# Designing a minibinder against a NIPSNAP domain-containing protein

A helical phenylalanine, surrounded by binder side chains in the starting model, marks this site on a NIPSNAP domain-containing protein from Sordariomycetes. All structures and effects on binding described here are computed, not measured.

Target sequence: MKISFAFLFALPATLARQQPPTELRSYTLATVNATNQYVQIWKKHIESLKQFNITTRAVWTPEGNDKQVMALVQYAIGDDPADVGAAYMASEAFTNDMVGFNFSNFESVVSTVLDPTSFSPVL

Starting binder: DSDWLFRLMIGLFEHALKKTKNPEIKKKILELIEEVKDMEKDKDYQKYKKRLFEINEEFEKIINQ

A model of the two together, with the target as the first chain:
């Protein structure tokens, strides 16, 4: 019995391509104190992000840099990171997390959306 | 690339816009949002960083007055 070659290629692209996108964010803060405050804010972000189906996989401070916070977050399958991220940042939950944190504490942020490779360990 | 910080500021301002009932304050917040959106098109945070700090201080005065 032969399986039609056309049938194997008829699978919907969405079923074959849907993977939860991840985003690595690297925050550079203006001072060590701002960095320490931002680490504490991330405790709140871990919980508030869940309201938007965003899972925090890790929050790090790198060795040798006391003004940097890094976070890896994972979005739900089918969500657009830009749209969901914008909705989160316009939310009451995000605003509440940021109370008392001065915008001038941010020196820079680098953000990269990442697709897992097929061989990547499950996070 | 610090496009994220433009979006962060816009998000905070949009939340305040939703909660504000006073039409004069809404107008001021909208003007700040549009200024930040125009800067975001250039995608150069370091170029605009000082102006963004000024915008944030102006925003804080608006919402705390």
């Amino acid at each position: 019995m032969k399986i039609s070659f056309a049938f194997l290629f008829a699978l919907p692209a969405t079923l074959a391509r849907q993977q939860p996108p991840t985003e690595l964010r690297s925050y550079t803060l203006a001072t060590v104190n701002a960095t320490n405050q931002y680490v504490q804010i991330w405790k709140k972000h871990i919980e508030s992000l869940k309201q938007f189906n965003i899972t925090t996989r890790a929050v790090w401070t790198p060795e040798g840099n006391d003004k940097q916070v890094m976070a890896l977050v994972q979005y739900a399958i089918g969500d657009d990171p830009a749209d969901v991220g914008a909705a989160y940042m316009a939310s009451e939950a995000f605003t509440n997390d940021m109370v008392g944190f001065n915008f001038s504490n941010f020196e820079s942020v680098v953000s990269t959306v990442l697709d897992p490779t097929s061989f990547s360990p499950v996070l | 690339d610090s496009d994220w910080l433009f979006r962060l500021m816009i998000g905070l301002f949009e939340h305040a816009l939703k909660k504000t009932k006073n039409p004069e304050i809404k107008k001021k917040i909208l003007e700040l949002i549009e200024e930040v959106k125009d800067m975001e098109k250039d995608k150069d945070y370091q170029k605009y960083k000082k102006r963004l700090f000024e915008i944030n201080e102006e925003f804080e005065k608006i919402i705390n007055q």

That residue, Phe103, forms a hydrophobic patch with the target's Met89, Phe94 and Phe106, flanked by a strand bearing Glu107, Ser108 and Val109. The binder approaches with helices 1 and 3. Each candidate is made by changing the incumbent, the best binder so far, and is compared with it.

## Candidate 1

Isoleucine stands in place of Lys19, which forms a salt bridge with target Glu92, and methionine in place of Phe53, which rests on target Phe103 and Ser104. The predicted verdict is destabilizing for binding.

Met53 keeps those neighbours, but Ile19 finds no steady partner, and binder Tyr45 loses its hydrogen bond to the target backbone. Either change could be responsible.

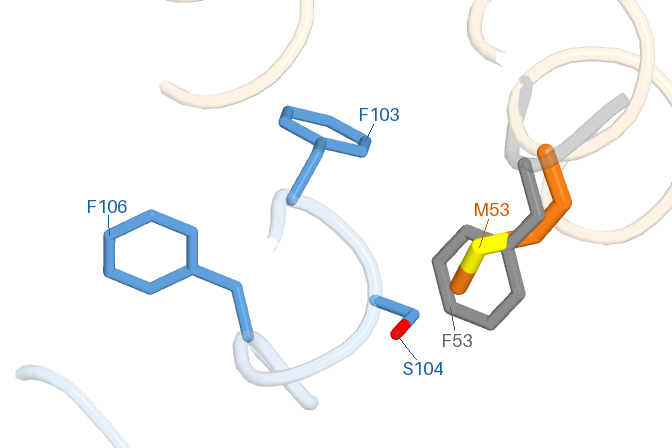
Methionine (orange) in place of Phe53 (gray), with target Phe103, Ser104 and Phe106 (blue). In every panel, a dashed line is a polar contact in that particular model; some don't hold up in repeat predictions, and the text doesn't count them.

## Candidate 2

Histidine goes in place of Asn56, a helix 3 residue touching target Phe103. The variant's predicted affinity decreases sharply.

His56 still meets Phe103, but binder Tyr45 leaves that ring and binder Gln46 loses its hydrogen bond to target Glu107. The larger side chain may unsettle helix 3.

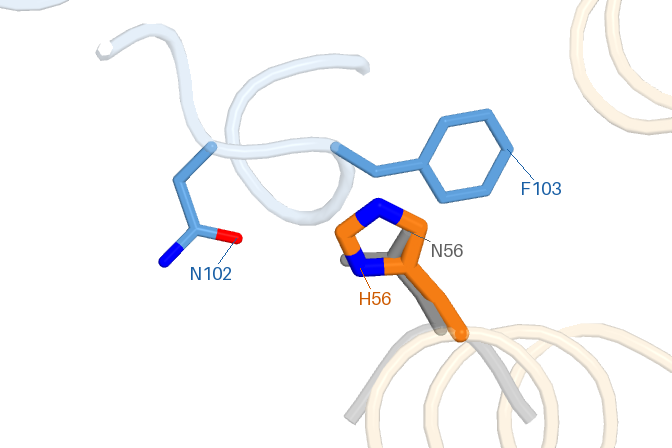
Histidine in place of Asn56, with target Asn102 and Phe103.

## Candidate 3

Helix 1 takes tyrosine in place of Leu5, which nestles among target Phe103, Phe106, Ser108 and Val109, and glycine in place of Arg7, which grazes target Met89. Carrying both, the binder forms a far weaker modelled interaction than the incumbent does.

No reliable pose emerges. Tyrosine may crowd the site, and glycine may loosen the helix.

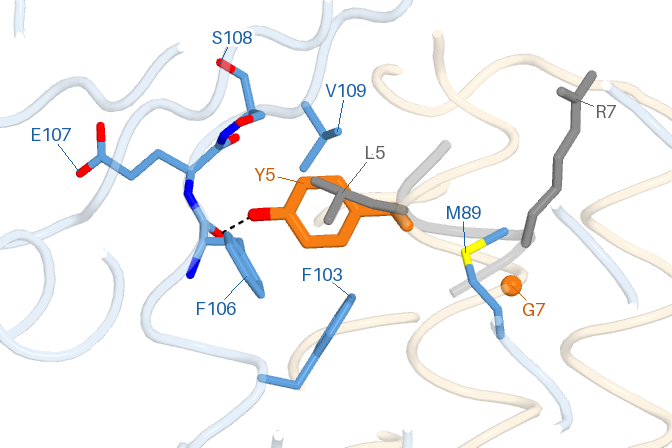
Tyrosine in place of Leu5 and glycine in place of Arg7, with target Met89, Phe103, Phe106 and Val109.

## Candidate 4

Asparagine appears in place of Ser2, a loop residue hydrogen-bonded to the backbone of target Val109, and tyrosine in place of Phe53, beside target Phe103 and Ser104. Overall, the pair pushes predicted binding downward.

Both keep the old contacts, while Asn2 adds target Ser108 and Tyr53 hydrogen-bonds to the backbone of target Phe106. These gains leave the decline unexplained.

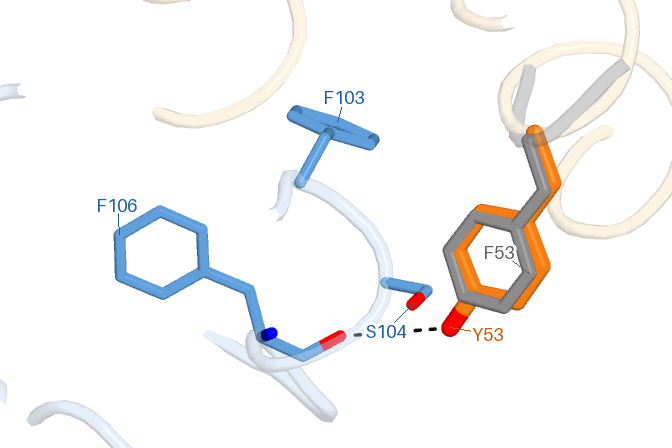
Tyrosine in place of Phe53, with target Phe103, Ser104 and Phe106.

## Candidate 5

This candidate has lysine in place of Arg7, at the fringe of target Met89, and isoleucine in place of Phe53, against target Phe103 and Ser104. The computed binding outcome is a gain, and it becomes the incumbent.

Lys7 remains peripheral, Ile53 touches only Ser104, and binder Leu12 reaches target Met98. A compact residue at 53 may let the helices settle better, although neither change is tested alone.

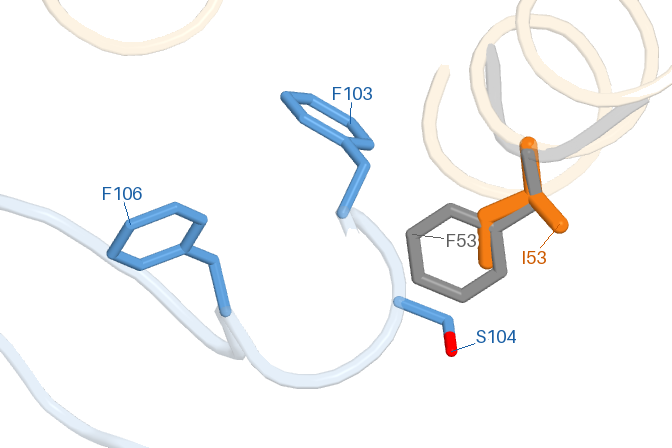
Isoleucine in place of Phe53, with target Phe103, Ser104 and Phe106.

## Candidate 6

Asparagine sits in place of Leu5, between the target's aromatic patch and strand, and isoleucine in place of Asn56, next to target Phe103. The predicted verdict is strongly destabilizing for binding.

The binder's placement becomes uncertain. Burying a polar amide against phenylalanines is probably costly, though Ile56 may contribute.

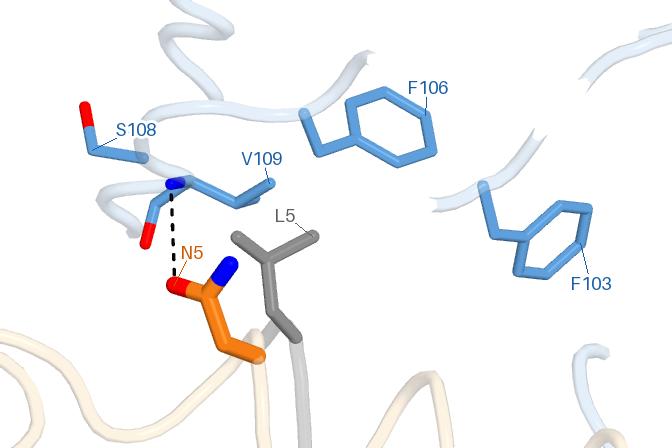
Asparagine in place of Leu5, with target Phe103, Phe106, Ser108 and Val109.

## Candidate 7

Asparagine in place of His15 accompanies tyrosine in place of Ile53, which touches target Ser104. The histidine, on helix 1, lies along target Ala90, Ser91 and Glu92 and hydrogen-bonds to Thr95. Predicted affinity is roughly maintained, and the incumbent stays.

Asn15 hydrogen-bonds to target Glu92 and Thr95, Tyr53 bonds to the backbone of target Phe106, and binder Lys19 regains its salt bridge. Asparagine plausibly fills histidine's polar role, or the changes may offset each other.

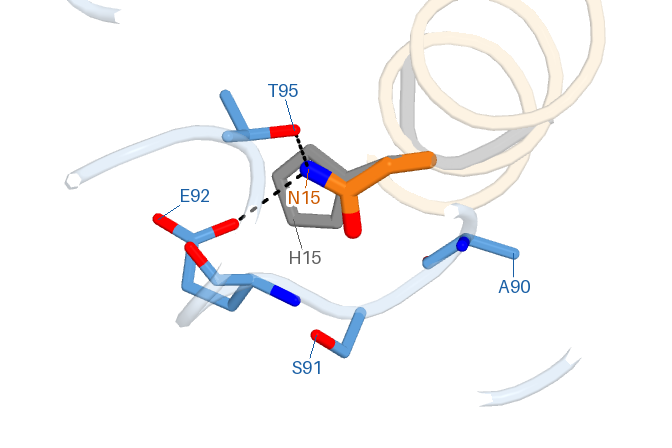
Asparagine in place of His15, with target Ala90, Ser91, Glu92 and Thr95.

## Candidate 8

The only change is methionine in place of Ile53, which leans on target Ser104. Carrying it, the binder is expected to interact far more weakly than the incumbent.

Met53 also touches Ser104, so contacts offer no explanation. Its flexible chain may cost more to immobilize than branched isoleucine.

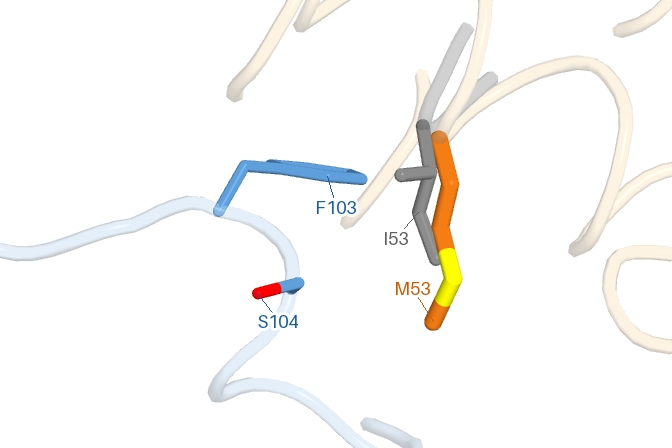
Methionine in place of Ile53, with target Phe103 and Ser104.

## Candidate 9

Serine comes in place of His15, the hydrogen-bond partner of target Thr95, and tyrosine in place of Ile53, beside target Ser104. Together they push predicted binding steeply downward.

No dependable pose is found. Candidate 7 differs only in having Asn15, which implicates serine, perhaps because it is too short to reach target Glu92 and Thr95.

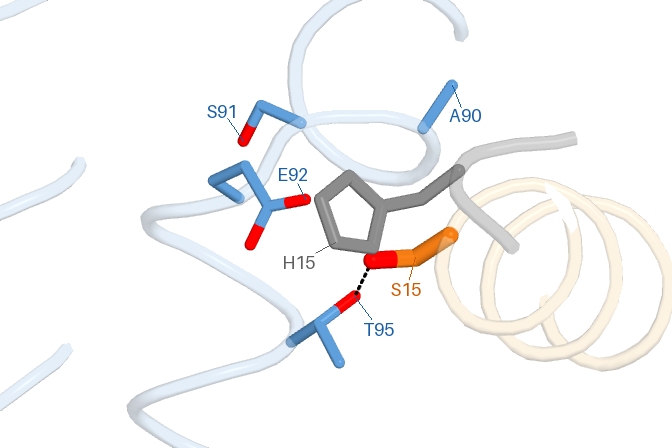
Serine in place of His15, with target Ala90, Ser91, Glu92 and Thr95.

## Candidate 10

Phenylalanine stands in place of Leu5, which spans target Phe103, Phe106, Ser108 and Val109. Against the incumbent, the computed binding outcome is a large loss.

Phe5 misses Ser108, and binder Leu12, His15 and Tyr45 lose target Met98, Ala90 and Phe103, respectively. The ring seems too bulky, disturbing packing well beyond its own site.

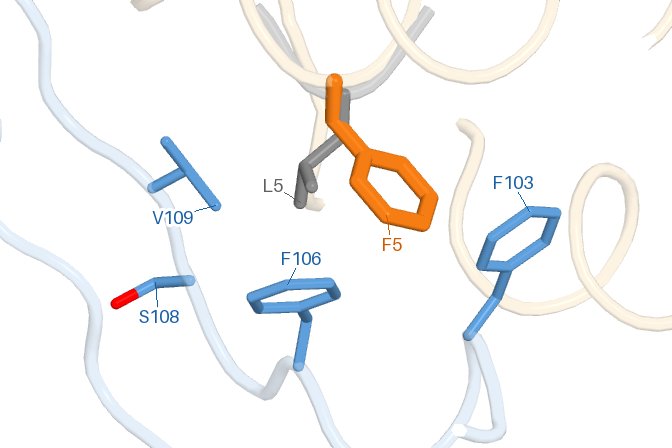
Phenylalanine in place of Leu5, with target Phe103, Phe106, Ser108 and Val109.

## Candidate 11

Helix 1 receives phenylalanine in place of Lys7 and tyrosine in place of Glu14, which only brush target Met89 and Ala90, respectively. The pair is predicted to destabilize binding severely.

The complex cannot be modelled with confidence. These rim positions may lack room for rings, or favor charged, solvated side chains.

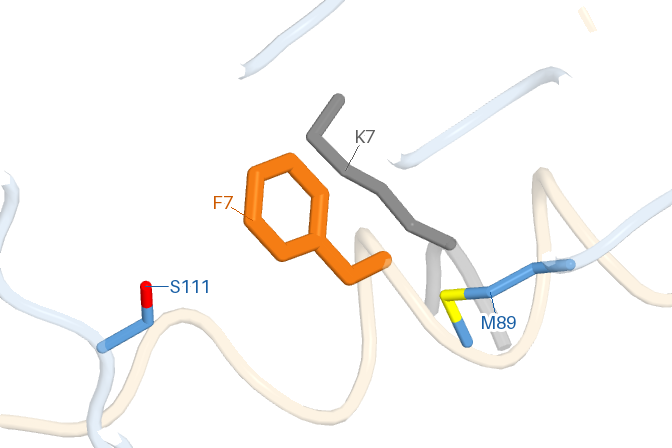
Phenylalanine in place of Lys7, with target Met89 and Ser111.

## Candidate 12

Proline goes in place of Leu8, which presses from helix 1 onto target Phe94, Phe103 and Phe106. The variant's modelled affinity decreases greatly.

The binder shifts: Pro8 lacks the Phe106 contact, Leu5 leaves the target strand, and Leu12 trades target Phe94 for Val99 and Phe103. Proline, having no backbone amide hydrogen, probably distorts the helix.

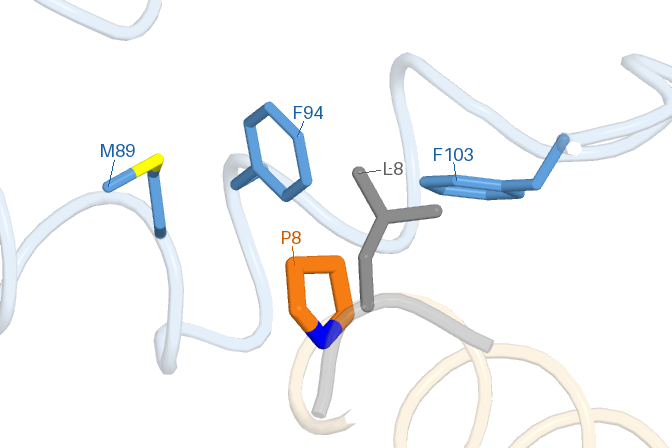
Proline in place of Leu8, with the old binder overlaid on the new pose beside target Met89, Phe94 and Phe103.

## Candidate 13

Histidine appears in place of Leu5, which joins target Phe103 and Phe106 to the neighbouring strand. With it, the predicted interaction is far weaker than the incumbent's.

No trustworthy arrangement results. A rigid, polar ring presumably suits this hydrophobic spot poorly.

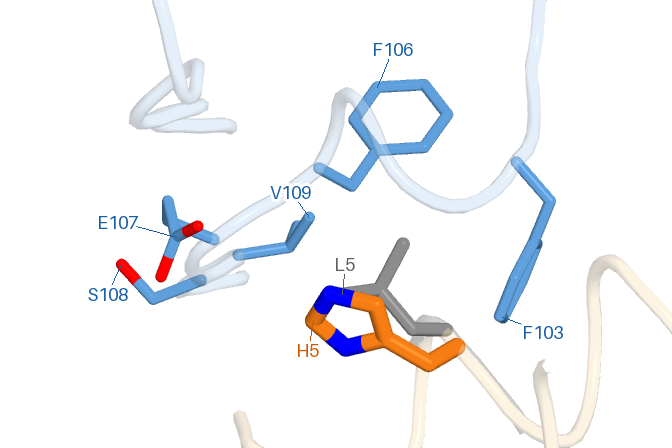
Histidine in place of Leu5, with target Phe103, Phe106, Ser108 and Val109.

## Candidate 14

Methionine sits in place of Leu8, which contacts target Phe94, Phe103 and Phe106. The change pushes predicted binding upward, making this the incumbent.

Met8 keeps those rings and also reaches target Met89, although binder Leu12 loses target Met98. The longer, pliable side chain probably fills the patch more completely.

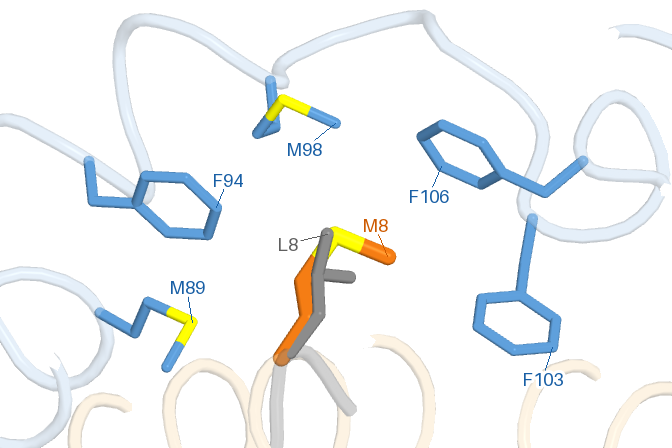
Methionine in place of Leu8, with target Met89, Phe94, Met98, Phe103 and Phe106.

## Candidate 15

Serine comes in place of Gly11, where helix 1 skims target Met89 and Ala90. The expected binding outcome is a large loss.

Ser11 hydrogen-bonds to the Met89 backbone, but binder Met8 loses Met89, binder Trp4 loses target Arg25, and binder Ser2 loses its bond to target Val109. Even a small side chain may wedge the helices apart here.

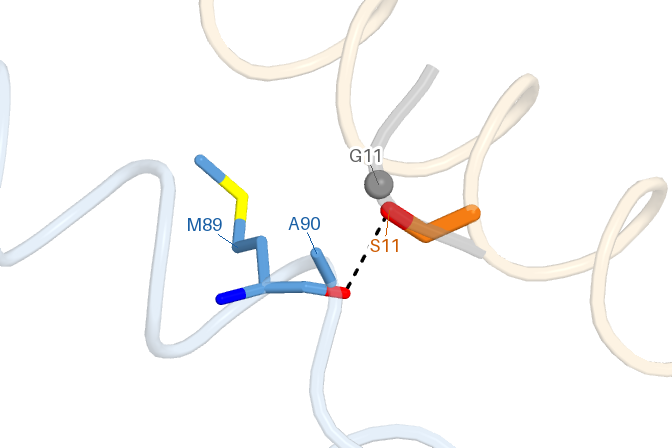
Serine in place of Gly11, with target Met89 and Ala90.

## Candidate 16

Glutamine stands in place of His15, which covers target Ala90, Ser91, Glu92 and Thr95. The computed verdict is destabilizing for binding.

Gln15 touches Thr95 and bonds to the Glu92 backbone, but binder Ser2 loses its bond to target Val109. Glutamine also gives up Ala90 and Ser91, which histidine and asparagine both touch, suggesting that this packing matters.

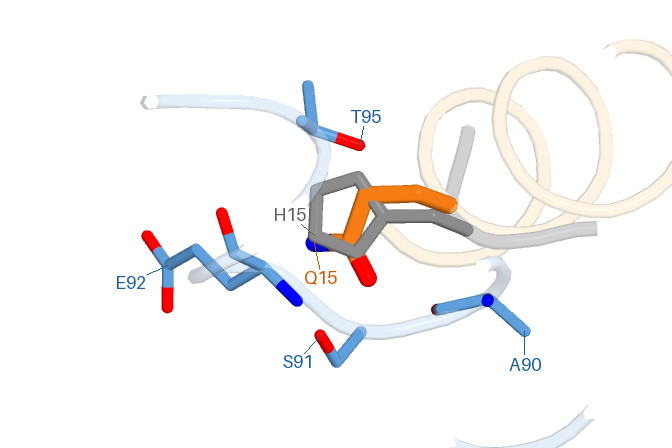
Glutamine in place of His15, with target Ala90, Ser91, Glu92 and Thr95.

## Candidate 17

Helix 3 takes asparagine in place of Gln46, which hydrogen-bonds to the backbone of target Glu107. The variant's predicted affinity decreases.

Asn46 makes no lasting target contact. Shorter by a methylene, it probably cannot reach the strand.

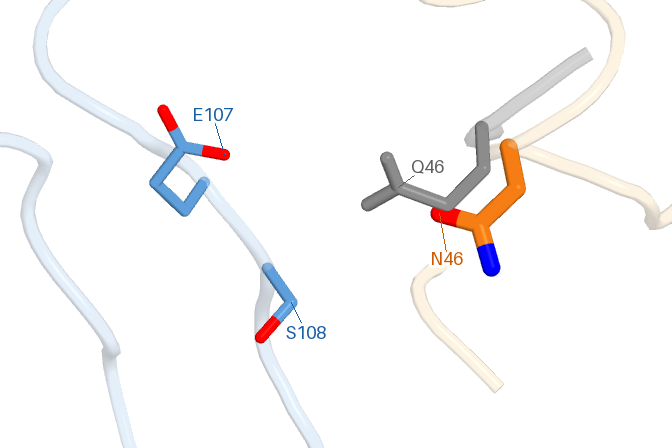
Asparagine in place of Gln46, with target Glu107 and Ser108.

## The resulting design and the target's preferences

Candidate 14 is the overall best, with lysine in place of Arg7, methionine in place of Leu8 and isoleucine in place of Phe53. Its interface is confidently modelled, and its predicted binding far exceeds that of the starting design.

Final binder: DSDWLFKMMIGLFEHALKKTKNPEIKKKILELIEEVKDMEKDKDYQKYKKRLIEINEEFEKIINQ

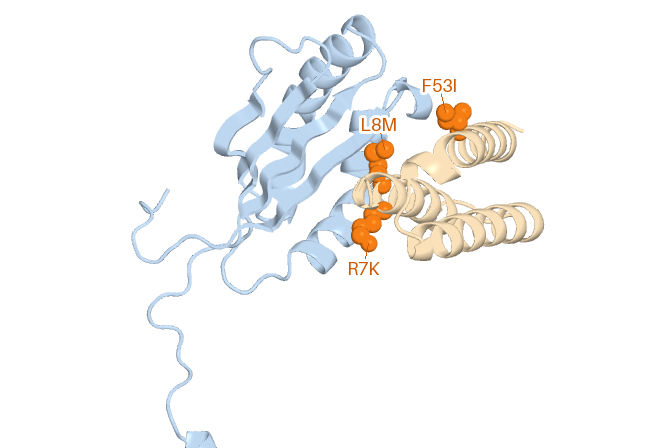
The final complex, with the target pale blue, the binder pale orange and side chains that differ from the start as orange spheres.

The predictions favor a hydrophobic face on helix 1, where binder Trp4, Leu5, Met8, Met9 and Leu12 cover the target's aromatic patch and adjoining strand. Leucine does best among the residues tried at position 5, flexible methionine at 8, and glycine at 11. On helix 3, the best design sets isoleucine at 53 against target Ser104 and keeps asparagine at 56 beside target Phe103.

Around this core, the models favor polar side chains of suitable reach: histidine, or possibly asparagine, at 15 for target Thr95, and glutamine at 46 for the backbone of target Glu107, whose charge pairs with binder Lys49. They disfavor aromatic or polar residues at 5, proline at 8, methionine at 53, histidine at 56, aromatic residues at 7 and 14 together, and new hydrogen bonds gained at the expense of existing packing.